# Nanobody swaps against the Dok-7 PTB domain

The target is the IRS-type PTB domain of human Dok-7, an adaptor protein at the neuromuscular junction. The site is a stretch of β-sheet with hydrophobic and charged side chains, bordered by loops and helices.

Target sequence: RYALGEVHRFHVTVAPGTKLESGPATLHLCNDVLVLARDIPPAVTGQWKLSDLRRYGAVPSGFIFEGGTRCGYWAGVFFLSSAEGEQISFLFDCIVRGISPTKGPF

Starting nanobody: QWQLVESGGGLVQAGGSLRLSCTASGFTSSIWMTGWYRQTAGNEREWVAFILSSGTILYADSVKGRFTISRDNAKNTVYLQMNSLKPEDTAVYYCATFDDGPRLTASWGQGTPVTVSS

This is the structural model for those sequences.
Amino acid sequence: RYALGEVHRFHVTVAPGTKLESGPATLHLCNDVLVLARDIPPAVTGQWKLSDLRRYGAVPSGFIFEGGTRCGYWAGVFFLSSAEGEQISFLFDCIVRGISPTKGPF
Amino acid sequence: QWQLVESGGGLVQAGGSLRLSCTASGFTSSIWMTGWYRQTAGNEREWVAFILSSGTILYADSVKGRFTISRDNAKNTVYLQMNSLKPEDTAVYYCATFDDGPRLTASWGQGTPVTVSS
Repeated sequence: RYALGEVHRFHVTVAPGTKLESGPATLHLCNDVLVLARDIPPAVTGQWKLSDLRRYGAVPSGFIFEGGTRCGYWAGVFFLSSAEGEQISFLFDCIVRGISPTKGPF
Repeated sequence: QWQLVESGGGLVQAGGSLRLSCTASGFTSSIWMTGWYRQTAGNEREWVAFILSSGTILYADSVKGRFTISRDNAKNTVYLQMNSLKPEDTAVYYCATFDDGPRLTASWGQGTPVTVSS
């Protein structure tokens, strides 16, 4: 497995129309857990394990992911607007494959 | 890879309606999501509406309540019904499909222009 304790942060805007509070937020990824948190006031607004995601990926304008039934209340599809969608997708791929995101595939 | 053909764009007065169609052909293995995007000159494509294979639908806030995305699986067609059109809806509208695989791979249509005159 890749190094434990690495925390990756991305500023995103949560798209409306889901059970997530829409608006500016920070996506935190540590090991195989992703946490979505608004900054003001500070609060966790959602949490998932990568292994419980049915799929994820970069799309134009951001990043989209789907929590499967093991996510319980947080099952469903969520869209995060971001200019960093490709970087988020790369990080998820690295973690799923057990490769450190800071080293990359080479 | 999917071949996508959009149709239904055109010139319409503010307050009017248009229905866009996106018909997919070629081999039709798994599609996870079909979406409509739009693009104005000098800007990146912006999402408008998504429909997932599960039936889940998402709308951008700027179009919610005015636009409706739907799917006819028998015709391999996704529709965007656009009502109460405003001049700011003027754009080239693109259909995109995202494959059901370990990586999302997009296929795009050529776009259909929509102009809403005031």

All structures and outcomes here are computed predictions, so real binding may differ. Numbering runs sequentially along each chain and follows no antibody scheme. Each design is compared with the parent sequence, meaning the best so far.

At the start, the binder's CDR1 and CDR2 loops cover target Ile64, Val77 and Phe79. CDR3 runs beside target Arg55 to Gly57, and the framework meets target Pro60.

## Pro102Arg

Pro102Arg, in CDR3, leaves predicted affinity about the same. Proline makes no steady contact, whereas arginine hydrogen-bonds to the backbone of target Leu50 and meets target Tyr56 through both packing and a backbone hydrogen bond. Losses elsewhere, including binder Phe50 against target Ile64, may offset these gains. The swap is not kept.

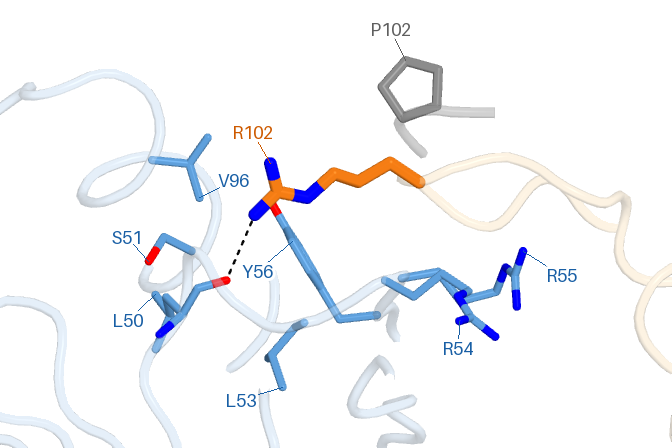
Pro102Arg near target Leu50 and Tyr56, with the old side chain gray, the new one orange and target residues blue. In every panel, a dashed line is a polar contact in that particular model; the text counts only contacts that most of the models share.

## Trp32Glu and Met33Arg

With Trp32Glu and Met33Arg in CDR1, computed binding goes down sharply. In the parent, both residues touch target Ile64, and the tryptophan also lies against target Arg55 and hydrogen-bonds to Glu66. The new design cannot be placed reliably. Charged groups probably suit this partly hydrophobic patch poorly, though neither swap can be blamed alone.

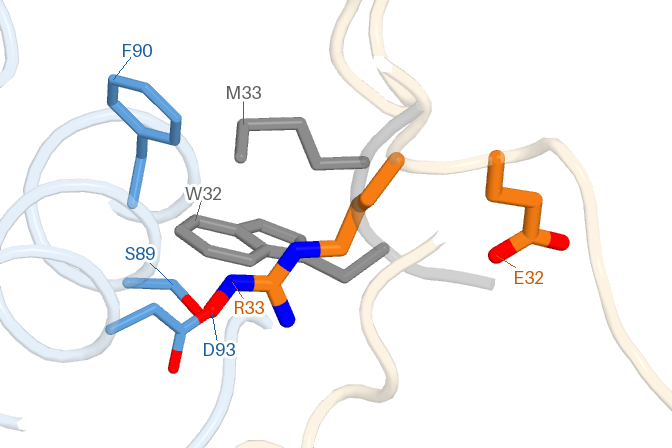
Trp32Glu and Met33Arg, with the old binder overlaid on the new pose and target Ser89, Phe90 and Asp93 drawn.

## Met33Ala and Pro102Arg

Pairing Met33Ala with Pro102Arg makes little difference to computed binding. Alanine loses methionine's contact with target Ile64, while arginine again bonds to the backbones of target Leu50 and Tyr56. Methionine appears dispensable, at least in this combination, and the parent sequence stands.

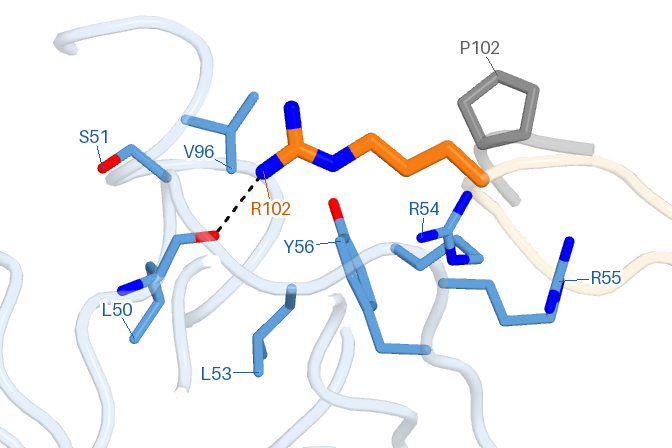
Pro102Arg near target Leu50 and Tyr56, with the old binder overlaid on the new pose.

## Trp32Phe and Asp100Ser

Predicted affinity holds steady with Trp32Phe in CDR1 and Asp100Ser in CDR3. Phenylalanine still rests on target Arg55 but gives up Ile64 and Glu66, and serine only grazes that arginine where aspartate forms a salt bridge. An aromatic face against the arginine may be enough to preserve the pose. Neither swap is retained.

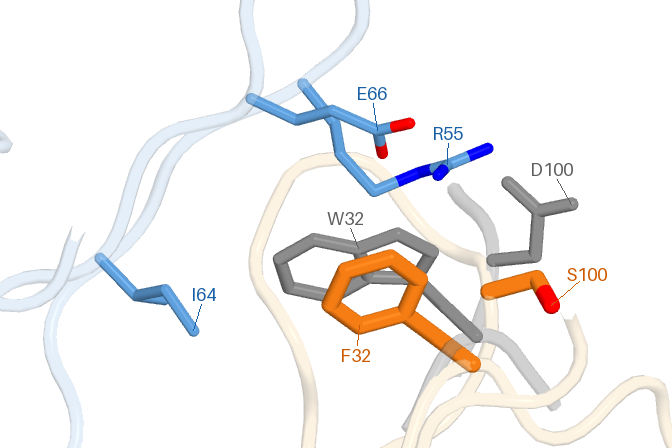
Trp32Phe and Asp100Ser beside target Arg55, Ile64 and Glu66.

## Phe98Tyr

The modelled interface improves with Phe98Tyr, which adds a hydroxyl near the start of CDR3. Phenylalanine touches target Val59 and Pro60, while tyrosine touches only Val59. Framework hydrogen bonds to target Pro60 and Ser61 also disappear, so the contacts do not explain the gain. This design becomes the parent sequence.

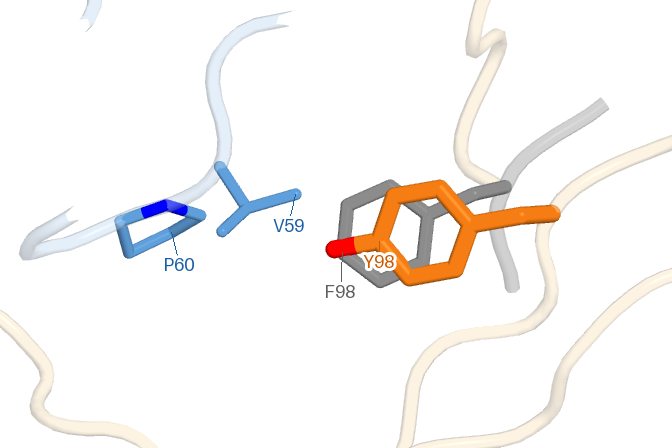
Phe98Tyr beside target Val59 and Pro60.

## Asp100Asn

After Asp100Asn, predicted affinity is slightly lower. The salt bridge to target Arg55 becomes a hydrogen bond from a neutral amide, and binder Trp32 loses target Ile64. The charge may help, but probably only a little, since serine is tolerated in the earlier pair. Aspartate stays.

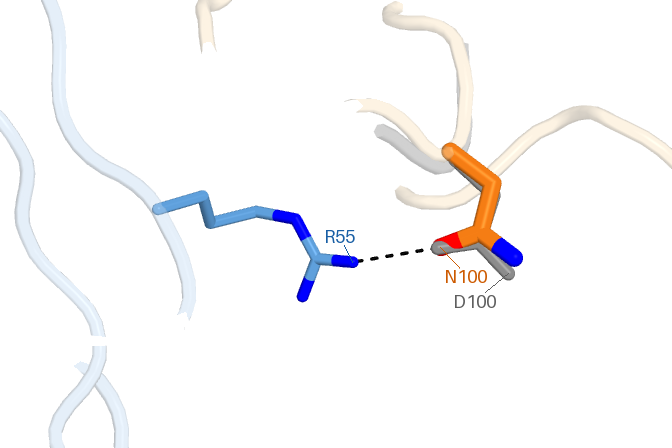
Asp100Asn beside target Arg55.

## Leu104Pro

Leu104Pro, in CDR3, leaves the modelled interface about as good as before. Leucine lies across target Tyr56, Gly57 and Ile64, whereas proline sits against target Arg55. Binder Asp100 trades its salt bridge for a backbone hydrogen bond, and new framework bonds to target Ser61 may help compensate. The parent keeps leucine.

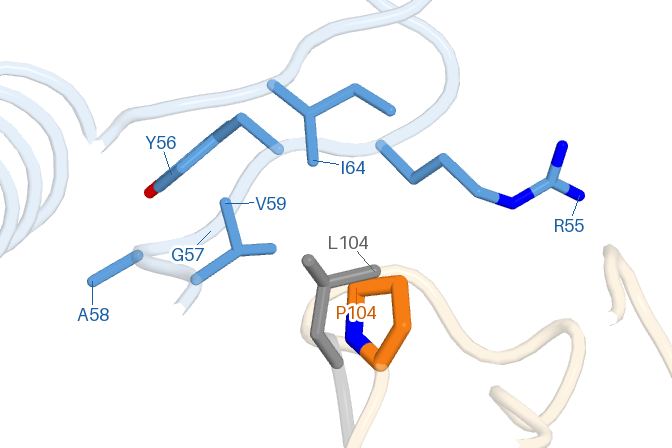
Leu104Pro with target Arg55, Tyr56, Gly57 and Ile64.

## Leu52Ala

Computed binding is essentially unchanged by Leu52Ala in CDR2. Leucine rests on target Val77, which the short alanine scarcely reaches. Binder Thr56 now contacts that valine and may cover the loss. The swap is not carried forward.

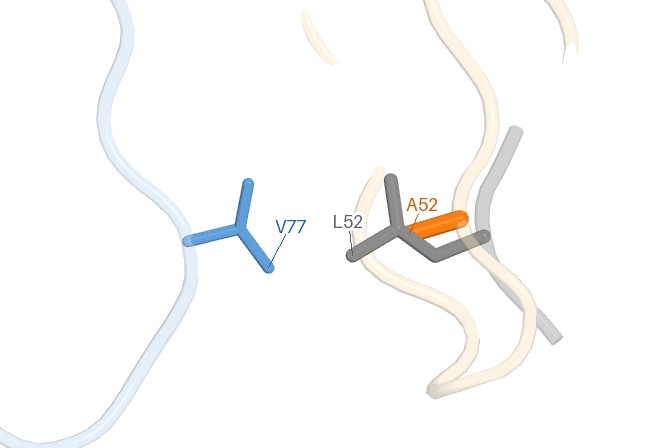
Leu52Ala beside target Val77.

## Trp32Leu

With Trp32Leu, the modelled interface deteriorates severely. The parent's tryptophan spans target Arg55, Ile64 and Val77 and hydrogen-bonds to Glu66, but with leucine no dependable pose emerges. This single swap suggests that hydrophobicity is insufficient and that the position needs a broad, flat ring.

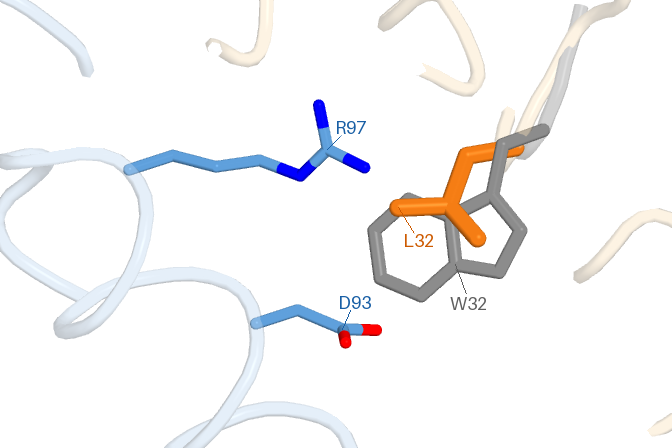
Trp32Leu, with the old binder overlaid on the new pose and target Asp93 and Arg97 drawn.

## Pro102Trp

Computed binding goes down with Pro102Trp. Like proline, tryptophan only brushes target Arg54, Arg55 and Tyr56. The large ring apparently adds bulk without finding a surface to cover, although the contacts give no clear cause for the decline. Proline remains.

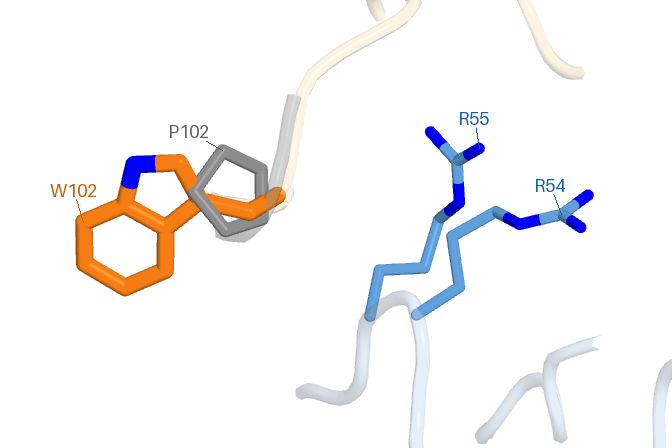
Pro102Trp near target Arg54 and Arg55.

## Trp32Tyr and Gly101Val

Trp32Tyr in CDR1 and Gly101Val in CDR3 together give much the same predicted affinity. Tyrosine loses target Ile64 and Val77 but preserves the packing against Arg55 and the hydrogen bond to Glu66, consistent with an aromatic ring sufficing. Valine keeps glycine's backbone hydrogen bond to target Arg55, an interaction that requires no particular side chain. The parent sequence is unchanged.

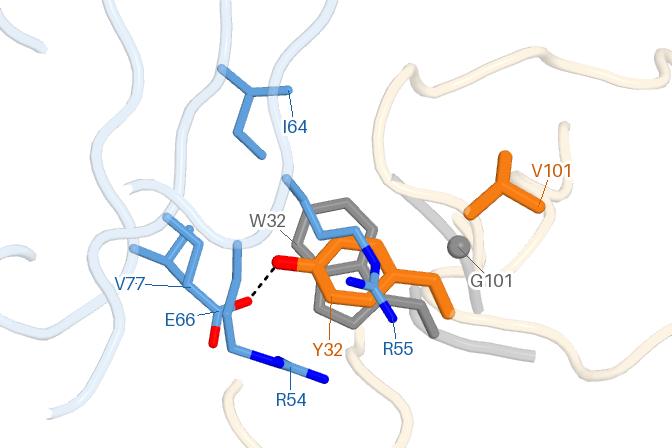
Trp32Tyr and Gly101Val with target Arg55, Ile64, Glu66 and Val77.

## Trp32Gln and Gly101Glu

Predicted affinity is far lower with Trp32Gln and Gly101Glu. In the parent, both positions engage target Arg55, while the variant has no trustworthy placement. Glutamine can donate a hydrogen bond but has no ring, which fits the result for leucine. The glutamate may also contribute, and both swaps are dropped.

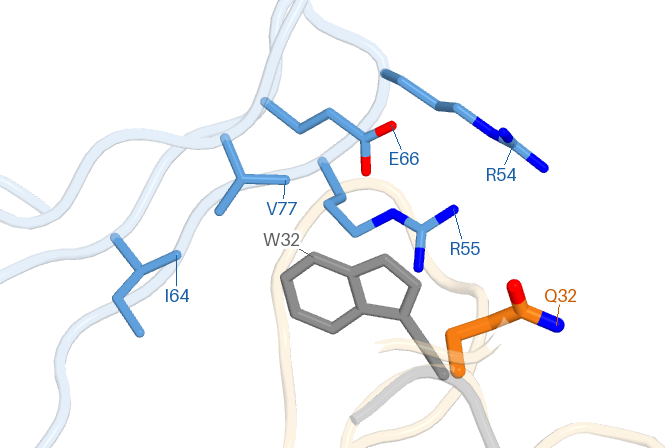
Trp32Gln with target Arg55, Ile64, Glu66 and Val77.

## Leu52Thr and Pro102Arg

Computed binding goes up when Leu52Thr accompanies Pro102Arg. Threonine maintains leucine's contact with target Val77, which binder Phe50 and Thr56 now also reach, and binder Leu58 meets target Thr18. Arginine replaces proline's glancing contacts with bonds to the backbones of target Leu50 and Tyr56. This design alone cannot divide the credit, and both swaps enter the parent sequence.

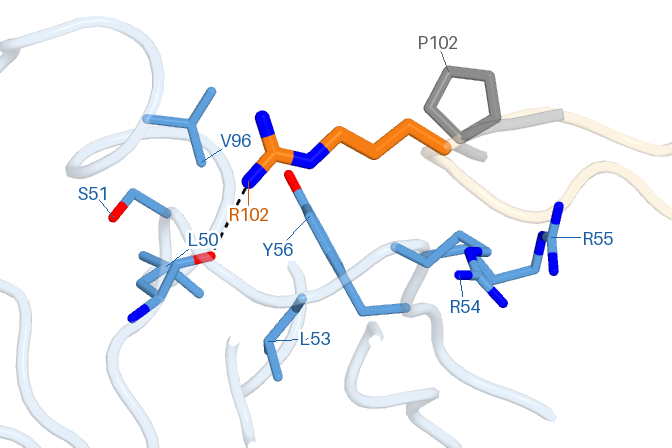
Pro102Arg beside target Leu50, Arg55 and Tyr56.

## Arg102Pro

The reversal Arg102Pro has little effect on predicted affinity. The bonds to target Leu50 and Tyr56 vanish, as does the added packing on target Val77 and Thr18. Since arginine is also neutral in the first design, binder Thr52 is the likelier source of the preceding gain, for reasons the contacts leave unclear. The parent retains arginine.

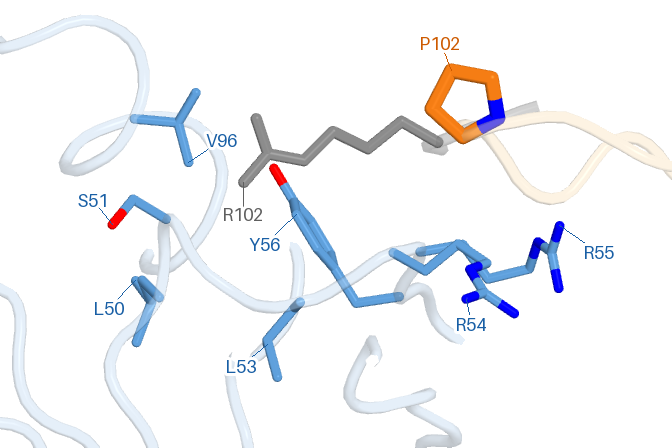
Arg102Pro beside target Leu50, Arg55 and Tyr56.

## Phe50Val

With Phe50Val in CDR2, predicted affinity is higher. Phenylalanine touches target Ile64, Val77 and Phe79, while valine reaches only Phe79. However, binder Tyr37 gains target Val59, and binder Trp47 settles against target Ser61 and hydrogen-bonds to Ser81. The smaller side chain may let the neighbouring framework fit more closely. Valine joins the parent sequence.

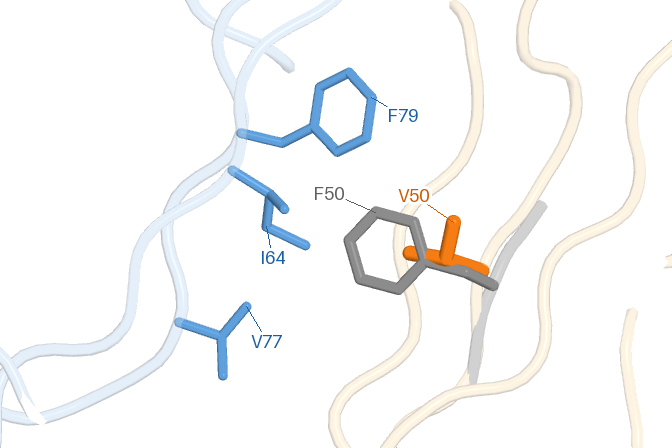
Phe50Val with target Ile64, Val77 and Phe79.

## Thr52Leu and Arg102Gly

Thr52Leu with Arg102Gly makes the modelled interface deteriorate greatly. The parent's threonine contacts target Val77 and its arginine bonds to target Leu50 and Tyr56, but the variant's pose is too uncertain to read. Glycine may loosen CDR3, or leucine may fit poorly alongside binder Val50. The pair cannot distinguish these explanations, and neither swap is kept.

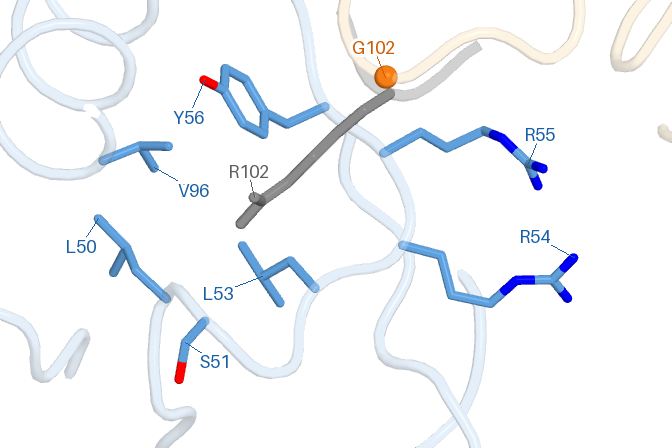
Arg102Gly with target Leu50, Arg55 and Tyr56.

## The resulting nanobody

The best design carries Phe50Val, Leu52Thr, Phe98Tyr and Pro102Arg. Its predicted affinity is far higher than the starting nanobody's, and its interface is modelled with moderate confidence.

Final sequence: QWQLVESGGGLVQAGGSLRLSCTASGFTSSIWMTGWYRQTAGNEREWVAVITSSGTILYADSVKGRFTISRDNAKNTVYLQMNSLKPEDTAVYYCATYDDGRRLTASWGQGTPVTVSS

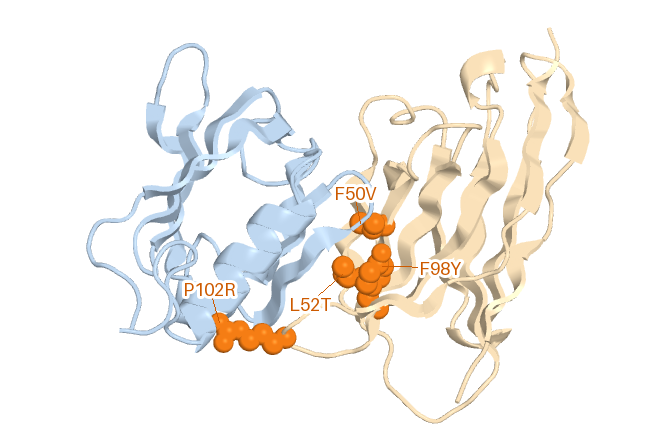
The whole complex, with the target pale blue, the binder pale orange and side chains that differ from the start as orange spheres.

## What this target wants from a binder

The predictions most clearly favor an aromatic ring at binder position 32, against target Arg55 and near Glu66. Tryptophan serves, and phenylalanine and tyrosine are tolerated in paired swaps. Over target Val77 and Phe79, they favor compact, branched side chains: valine at binder position 50 and probably threonine at 52. Tyrosine is preferred to phenylalanine at binder position 98, beside target Val59, while framework Tyr37, Trp47 and Trp108 surround target Pro60.

Binder residues 101, 102 and 104 hold target Arg55 and Tyr56 partly through backbone hydrogen bonds and accept some side-chain variety. Binder Asp100 is mildly favored over asparagine opposite target Arg55. Binder Arg103 pairs with target Asp93, though no swap tests it.

The predictions argue against leucine at binder position 32 and tryptophan at 102. Glutamate or glutamine at 32 and glycine at 102 also look risky, although that evidence comes only from paired swaps.